# Mutating a minibinder against methylmalonyl-CoA epimerase

The target was methylmalonyl-CoA epimerase from Acetobacteraceae, possibly a single domain of the protein. The starting binder was a helical miniprotein of 71 residues.

Target sequence: MRVTRLHHVAIAVTDSAPLEALLGDAFALGTPHRESRAALDIAVFHAGDSAIEVLRPTGPGSSVPAFIAEKGEGLFHICLEVDDLDTAIADLAAKGLRLRAGSPMPGHAGTRVAFLDTATTGGVLFELLEQPRGA

Starting binder sequence: SRIDRELRELVEEARREGLSPVAEALLDFLENYRESGFSPDQVEEFIRKYRELREEGEPEADLLALFEFFV

Structure prediction before any mutation:
């Protein structure tokens, strides 16, 4: 398998205004793209070919509130883009890494994604992402 | 649609079982999956995996993690 780039970093917070001001103003990343889904308000700041995603829960419809309650606000996951998701999963399984339940899954915009079981990655949540072929 | 009906049935089942955060996640998925770029086949795969995890008795946190694929 080959990691082709860092796709995004997701950060979980209860109040997004201070972090958005830091990213948008102090770091001059500008106006984020905004989305709302899975009971999350999401602000996406582009930094070159990568993104920083700021996740603020608005209700109980994701695992983010439980993450914040258990681990506190901060880094939620790191997403690595890979050239071939099935090859990556097989290579990582041979090295003792496991998928989180339900992975792999279709992602939005024709991607395929997988989350790794944090028990096998030292407690850091990694997402793997494959771009659609021939898109 | 059949997909919308099936998702609504899952919401009702989750509410009866006392999984309110799961029911909210299913309702939100029902309302937003078209805007997220999922095809009907992809949504059917989601429904199948959700039912498999439920049948295997996976904890609520693992069911909620399925919805993180939206982010």
């Amino acid at each position: 398998m080959r990691v082709t780039r860092l796709h995004h970093v997701a950060i979980a917070v209860t109040d997004s205004a201070p972090l958005e001001a830091l990213l948008g103003d102090a770091f001059a990343l500008g106006t984020p793209h905004r989305e709302s889904r899975a009971a999350l308000d999401i602000a996406v700041f582009h930094a070159g070919d990568s993104a920083i995603e700021v996740l603020r829960p608005t209700g109980p419809g994701s695992s983010v509130p439980a993450f914040i309650a258990e681990k506190g606000e901060g880094l939620f996951h790191i997403c690595l883009e890979v050239d071939d998701l099935d090859t990556a999963i097989a290579d990582l399984a041979a090295k003792g890494l496991r998928l989180r339940a339900g992975s792999p899954m279709p992602g939005h915009a024709g991607t395929r994604v997988a989350f790794l079981d944090t028990a096998t990655t030292g407690g850091v949540l990694f997402e793997l992402l494959e771009q659609p072929r021939g898109a | 649609s059949r997909i919308d009906r099936e998702l609504r049935e899952l919401v009702e089942e989750a509410r009866r079982e006392g999984l309110s955060p799961v029911a909210e996640a299913l309702l939100d998925f029902l309302e937003n999956y078209r805007e997220s770029g999922f095809s009907p086949d992809q949504v059917e795969e989601f429904i199948r995996k959700y039912r498999e995890l439920r049948e295997e008795g996976e904890p609520e946190a693992d069911l909620l993690a399925l919805f993180e694929f939206f982010v």

The target site combined strand residues such as Arg37, Leu40, Met105 and Phe115 with loops around Pro60 and Arg100 and a helix bearing Ser63. All structures and outcomes here were predicted computationally, and none was measured by experiment. Each round compared a variant with the incumbent, the best design up to that point.

## The binder's C-terminus and helices 3 and 4

Round 1 introduced V71I, which ranked level with the starting design and was not kept. The binder's terminal Val71 had rested on target Ile42. Isoleucine instead met target Leu40 and Leu55, while its backbone hydrogen-bonded to Arg37, an exchange that brought no net benefit.

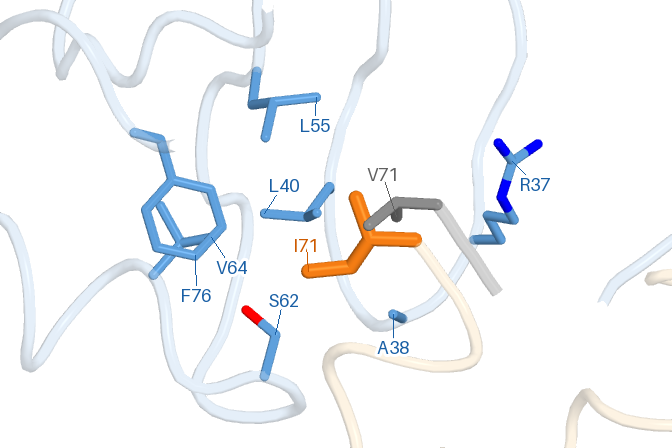
V71I near target Arg37, Leu40 and Leu55, with the old side chain gray, the new one orange and target residues blue. These views use one predicted model apiece and draw its polar contacts as dashes; the text counts only contacts that most of the models share.

Round 2 paired E45A with D62T and ranked far lower. Binder Glu45 had lain against target Pro106, and binder Asp62 against Ala101. The variant could not be placed reliably on the target, and the loss could not be assigned to either mutation, each of which removed a negative charge.

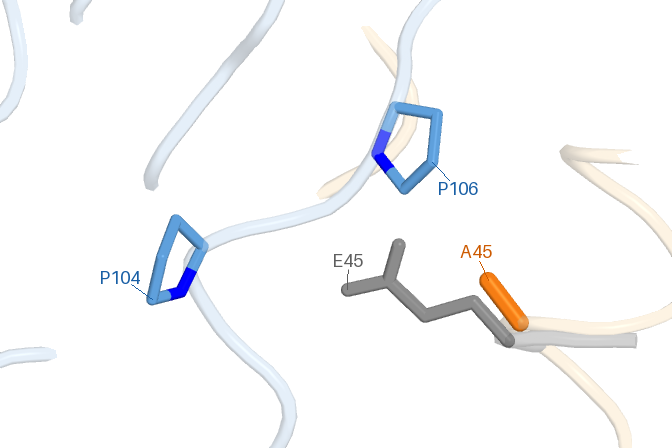
E45A beside target Pro104 and Pro106, overlaid on the incumbent's pose.

In round 3, L64Y with F67L was expected to reduce affinity sharply. Binder Leu64 had contacted target Ser62, whereas binder Phe67 only grazed Ala38 and Gly61. No dependable binding mode emerged, leaving open whether adding an aromatic ring at one position or removing one at the other mattered more.

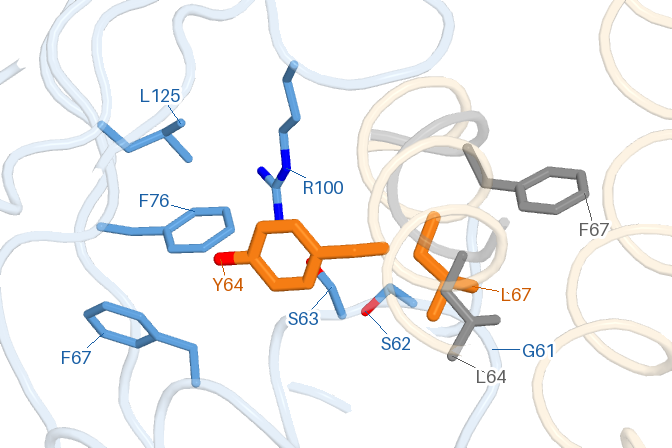
L64Y and F67L, overlaid on the incumbent's pose, near target Gly61, Ser62, Ser63 and Phe76.

## The binder's loop between helices 2 and 3

F38L, in round 4, ranked far below the incumbent. Binder Phe38 had covered target Pro106 and Gly107, and with leucine the complex became uncertain. A flat aromatic ring may suit proline and exposed backbone better than a branched aliphatic side chain does.

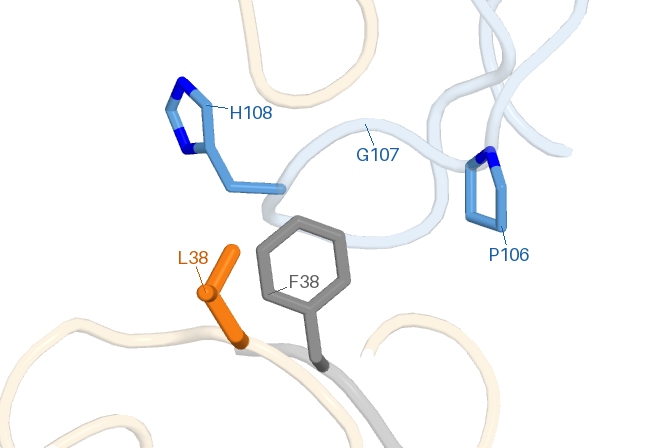
F38L, overlaid on the incumbent's pose, beside target Pro106, Gly107 and His108.

Round 5 combined F38H and F67I, and ranked lower. Histidine offered a smaller, more polar ring where binder Phe38 had met target Pro106 and Gly107, while isoleucine replaced the lightly engaged binder Phe67. The placement was again unreliable, and the two effects could not be separated.

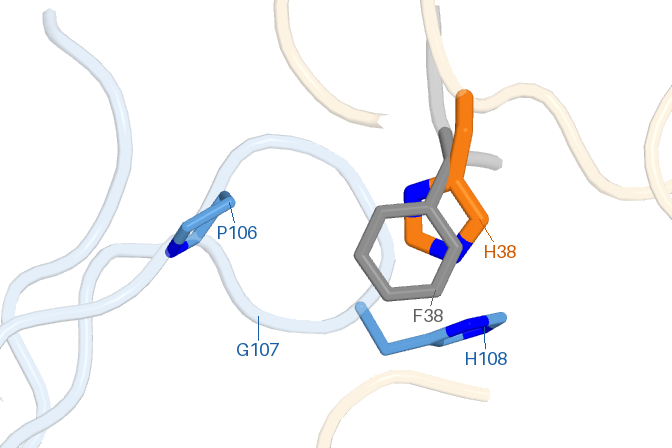
F38H near target Pro106, Gly107 and His108.

## Helix 4 and the tail of the binder

The round 6 mutation, E68D, was expected to enhance affinity greatly and became the incumbent. Binder Glu68 had formed a salt bridge with target Arg100, hydrogen-bonded to Ser63, and touched Phe76 and Phe115. Aspartate gave up Phe76 but kept the rest, adding packing against Ser63 and a hydrogen bond to its backbone. The shorter side chain probably seated the carboxylate better between its polar partners.

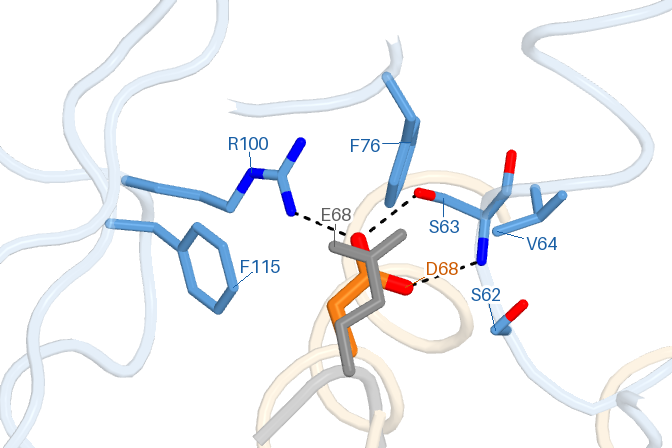
E68D among target Ser63, Phe76, Arg100 and Phe115.

Round 7 returned to V71I, now alongside Asp68, and the variant ranked higher and was carried forward. In this background, binder Val71 already contacted target Leu40 and Leu55 and made the backbone hydrogen bond to Arg37. Isoleucine kept the same partners, while binder Gln42 lost its packing on target Gly107. The extra carbon may have filled the hydrophobic patch better, although the contacts alone did not explain the difference from round 1.

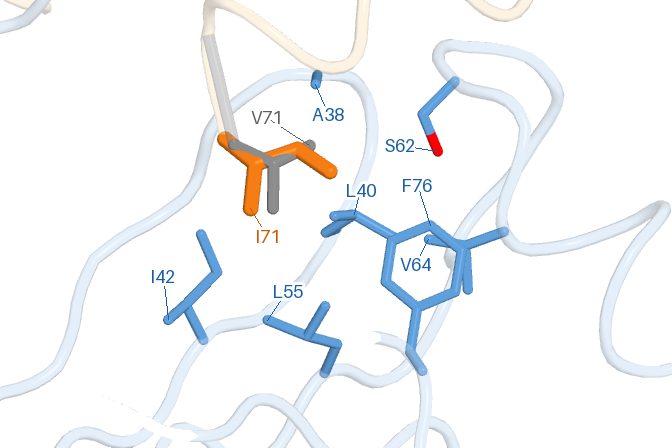
V71I beside target Leu40, Ile42 and Leu55.

With F67S in round 8, the design ranked much lower. Binder Phe67 had by now settled against target Gly61, whereas serine only skimmed Ala38 and Gly61 through Ser63. Contacts also shifted at binder Asp28, Phe38 and Glu45. The ring may have supported the binder's overall positioning as well as covering the loop.

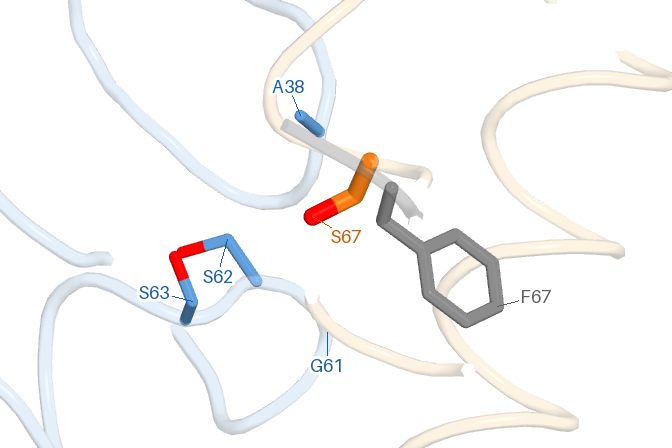
F67S near target Ala38, Gly61, Ser62 and Ser63.

## Helix 2 of the binder

Round 9 tested A25I, which was expected to reduce affinity substantially. Binder Ala25 had sat against target Gly61. Isoleucine also reached Ala38, but binder Glu24 left target Pro60, Asp28 lost its hydrogen bond to the Ala39 backbone, and Phe38 moved from Arg37 toward Pro106 and Gly107. The added bulk seemed to displace the helix.

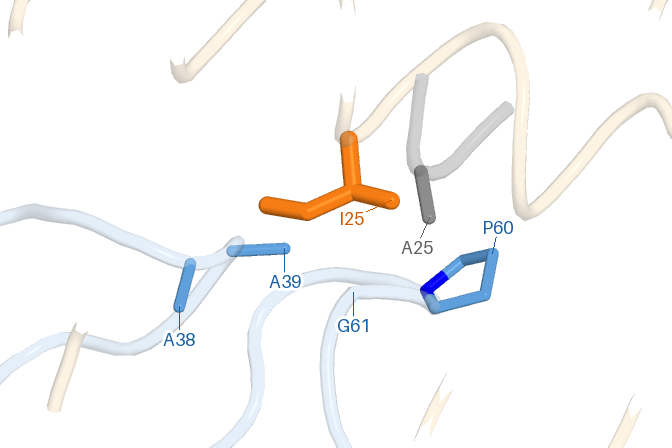
A25I among target Ala38, Ala39, Pro60 and Gly61.

E24S left the ranking essentially unchanged in round 10, so the incumbent stayed. Serine touched target Pro60 just as binder Glu24 had, suggesting that this contact needed neither charge nor length.

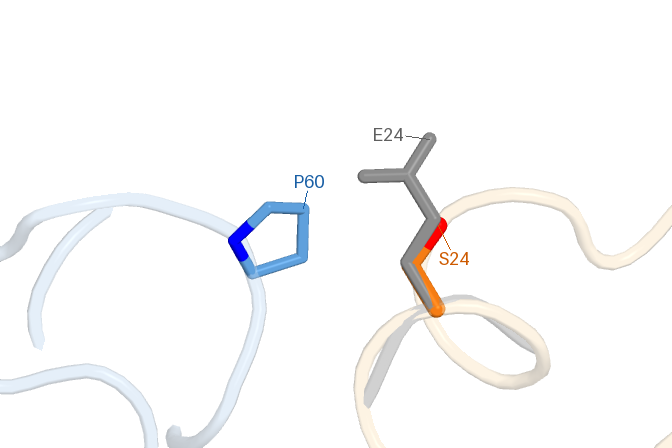
E24S beside target Pro60.

## Binder position 68

In round 11, D68Q ranked far lower. Binder Asp68 had linked target Ser63 and Arg100, and the glutamine variant had no trustworthy placement. An amide can hydrogen-bond but cannot form a salt bridge. Since the similarly sized glutamate had supported a defined complex, the missing charge was a likely cause.

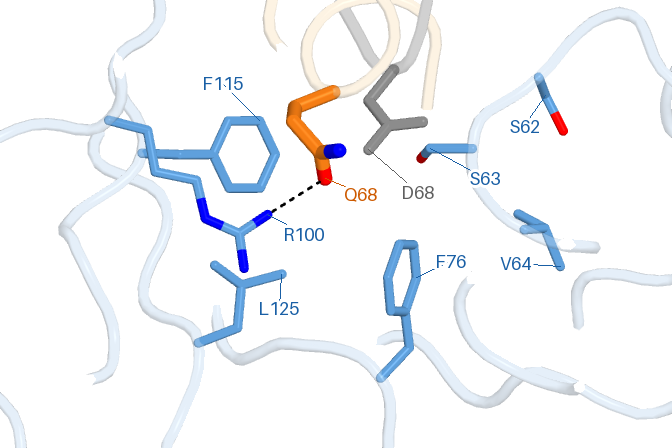
D68Q near target Ser63, Arg100 and Phe115.

Round 12 tried D68I, and a large reduction in affinity was expected. Isoleucine could reproduce neither the hydrogen bonds to target Ser63 nor the salt bridge to Arg100, and its complex was poorly defined. Hydrophobic contact with the nearby target phenylalanines was apparently no substitute.

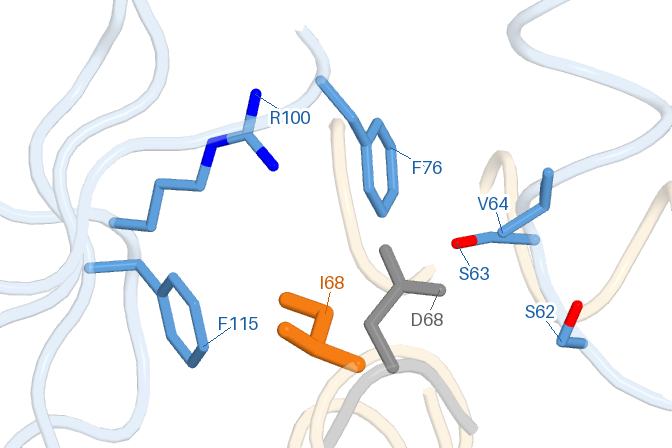
D68I near target Ser63, Phe76, Arg100 and Phe115.

## Binder helices 2 and 3 and their surroundings

The A25V variant of round 13 ranked lower. Valine added target Pro60 to the Gly61 contact of binder Ala25, and binder Leu53 and Ile71 gained neighbors. However, binder Asp28 lost its hydrogen bond to target Ala39, Phe38 left Arg37, and Phe67 left Gly61. The penalty was milder than with isoleucine, consistent with a tight space that favored small residues.

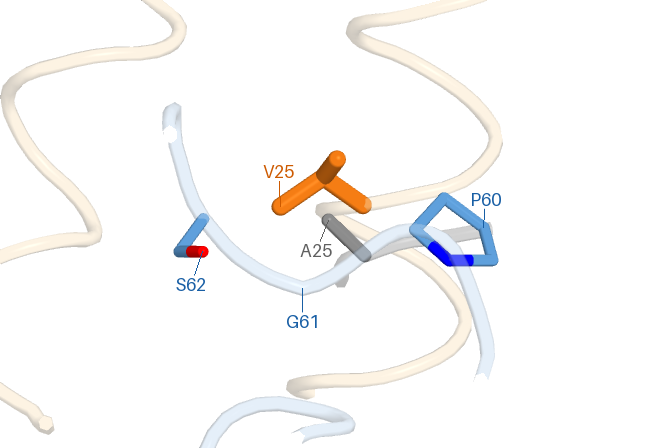
A25V against target Pro60, Gly61 and Ser62.

Round 14 made E45D, which was expected to reduce affinity. Binder Glu45 had lain along target Met105 and Pro106, which aspartate scarcely reached. With the charge preserved, the loss probably reflected the shorter side chain, though aspartate is also less favorable in helices.

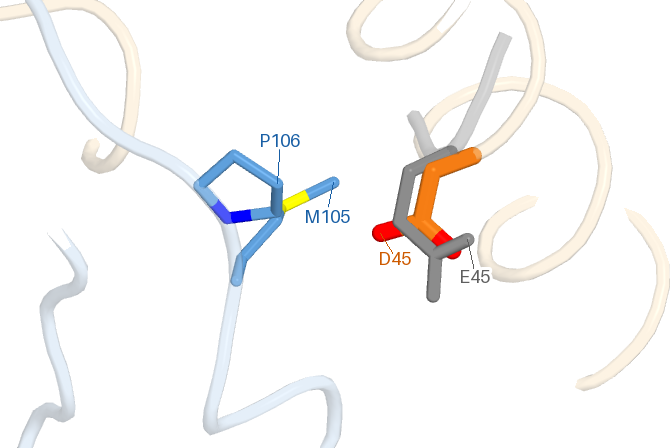
E45D beside target Met105 and Pro106.

Together, F38L and D68Y ranked far lower in round 15. They replaced binder Phe38, then against target Arg37 and His108, and the carboxylate that engaged Ser63 and Arg100. No convincing complex resulted. F38L had already been costly alone, so the effect of tyrosine could not be isolated.

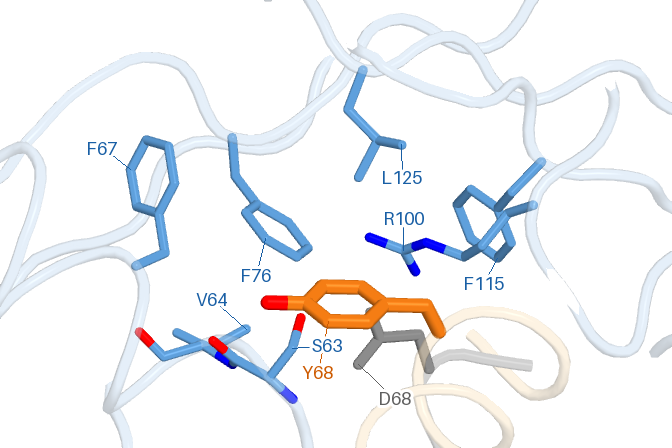
D68Y, overlaid on the incumbent's pose, near target Ser63, Phe76, Arg100 and Phe115.

Round 16 introduced E24H, which ranked about even with the incumbent and was not retained. Histidine preserved the contact of binder Glu24 with target Pro60, as serine had, again suggesting a tolerant position.

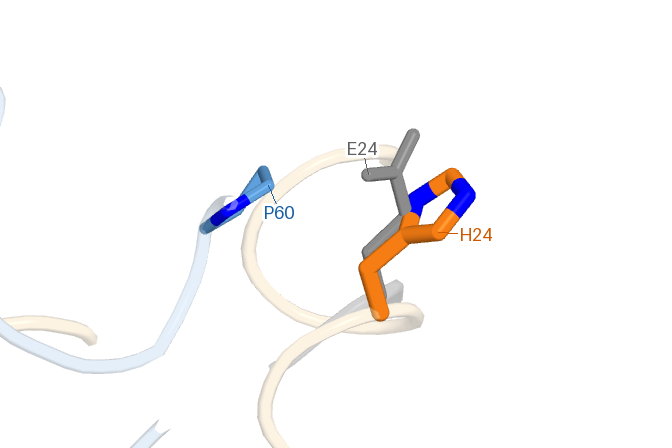
E24H beside target Pro60.

In round 17, S36A with Q42D was expected to enhance affinity, and the pair was adopted. Binder Ser36 had touched target Arg37, whereas Ala36 hydrogen-bonded through its backbone to His108. Binder Asp42 stayed on target Pro106 but lacked the hydrogen bond from Gln42 to the Gly107 backbone.

Nearby, binder Gly37 gained a backbone-to-backbone hydrogen bond with target Ala109, and binder Phe38 moved from Arg37 onto Pro106. Binder Asp28 switched its hydrogen bond from target Ala39 to Ala38, and binder Glu45 left Met105. A closer backbone fit may have explained the gain, but neither mutation could be credited alone.

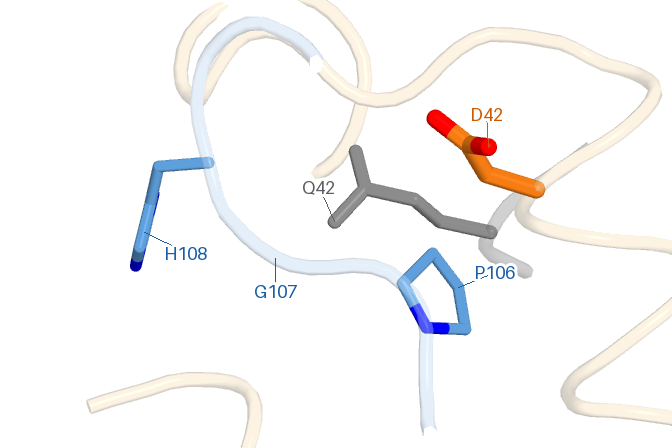
Q42D near target Pro106, Gly107 and His108.

## The complete interface

The best design carried S36A, Q42D, E68D and V71I. It ranked far higher than the starting design, and its interface was predicted with confidence.

Final binder sequence: SRIDRELRELVEEARREGLSPVAEALLDFLENYREAGFSPDDVEEFIRKYRELREEGEPEADLLALFDFFI

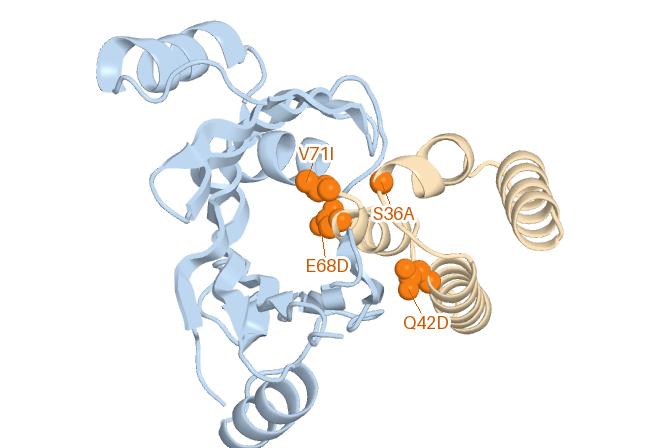
The whole final complex, with the target pale blue, the binder pale orange and side chains that differ from the start as orange spheres.

Above all, the predictions favored a short carboxylate at binder position 68, between target Ser63 and Arg100. They also favored isoleucine at binder position 71 against target Leu40 and Leu55, though only once Asp68 was present. At the target's stretch from Met105 to Ala109, they preferred phenylalanine at binder position 38, the reach of glutamate at 45, and Ala36 with Asp42 as a pair. Binder Phe46, Lys49, Leu66 and Phe69 surrounded target Met105, and binder Phe70 engaged Arg37, but these positions were never varied.

Facing target Gly61, the predictions favored a small alanine at binder position 25, while position 24 accepted glutamate, serine or histidine. Binder Phe67 appeared worth keeping despite its sparse contacts. The changes they disfavored were removing the charge at binder position 68, adding branched bulk at 25, shortening Glu45, and replacing the ring at 38 with leucine or at 67 with serine.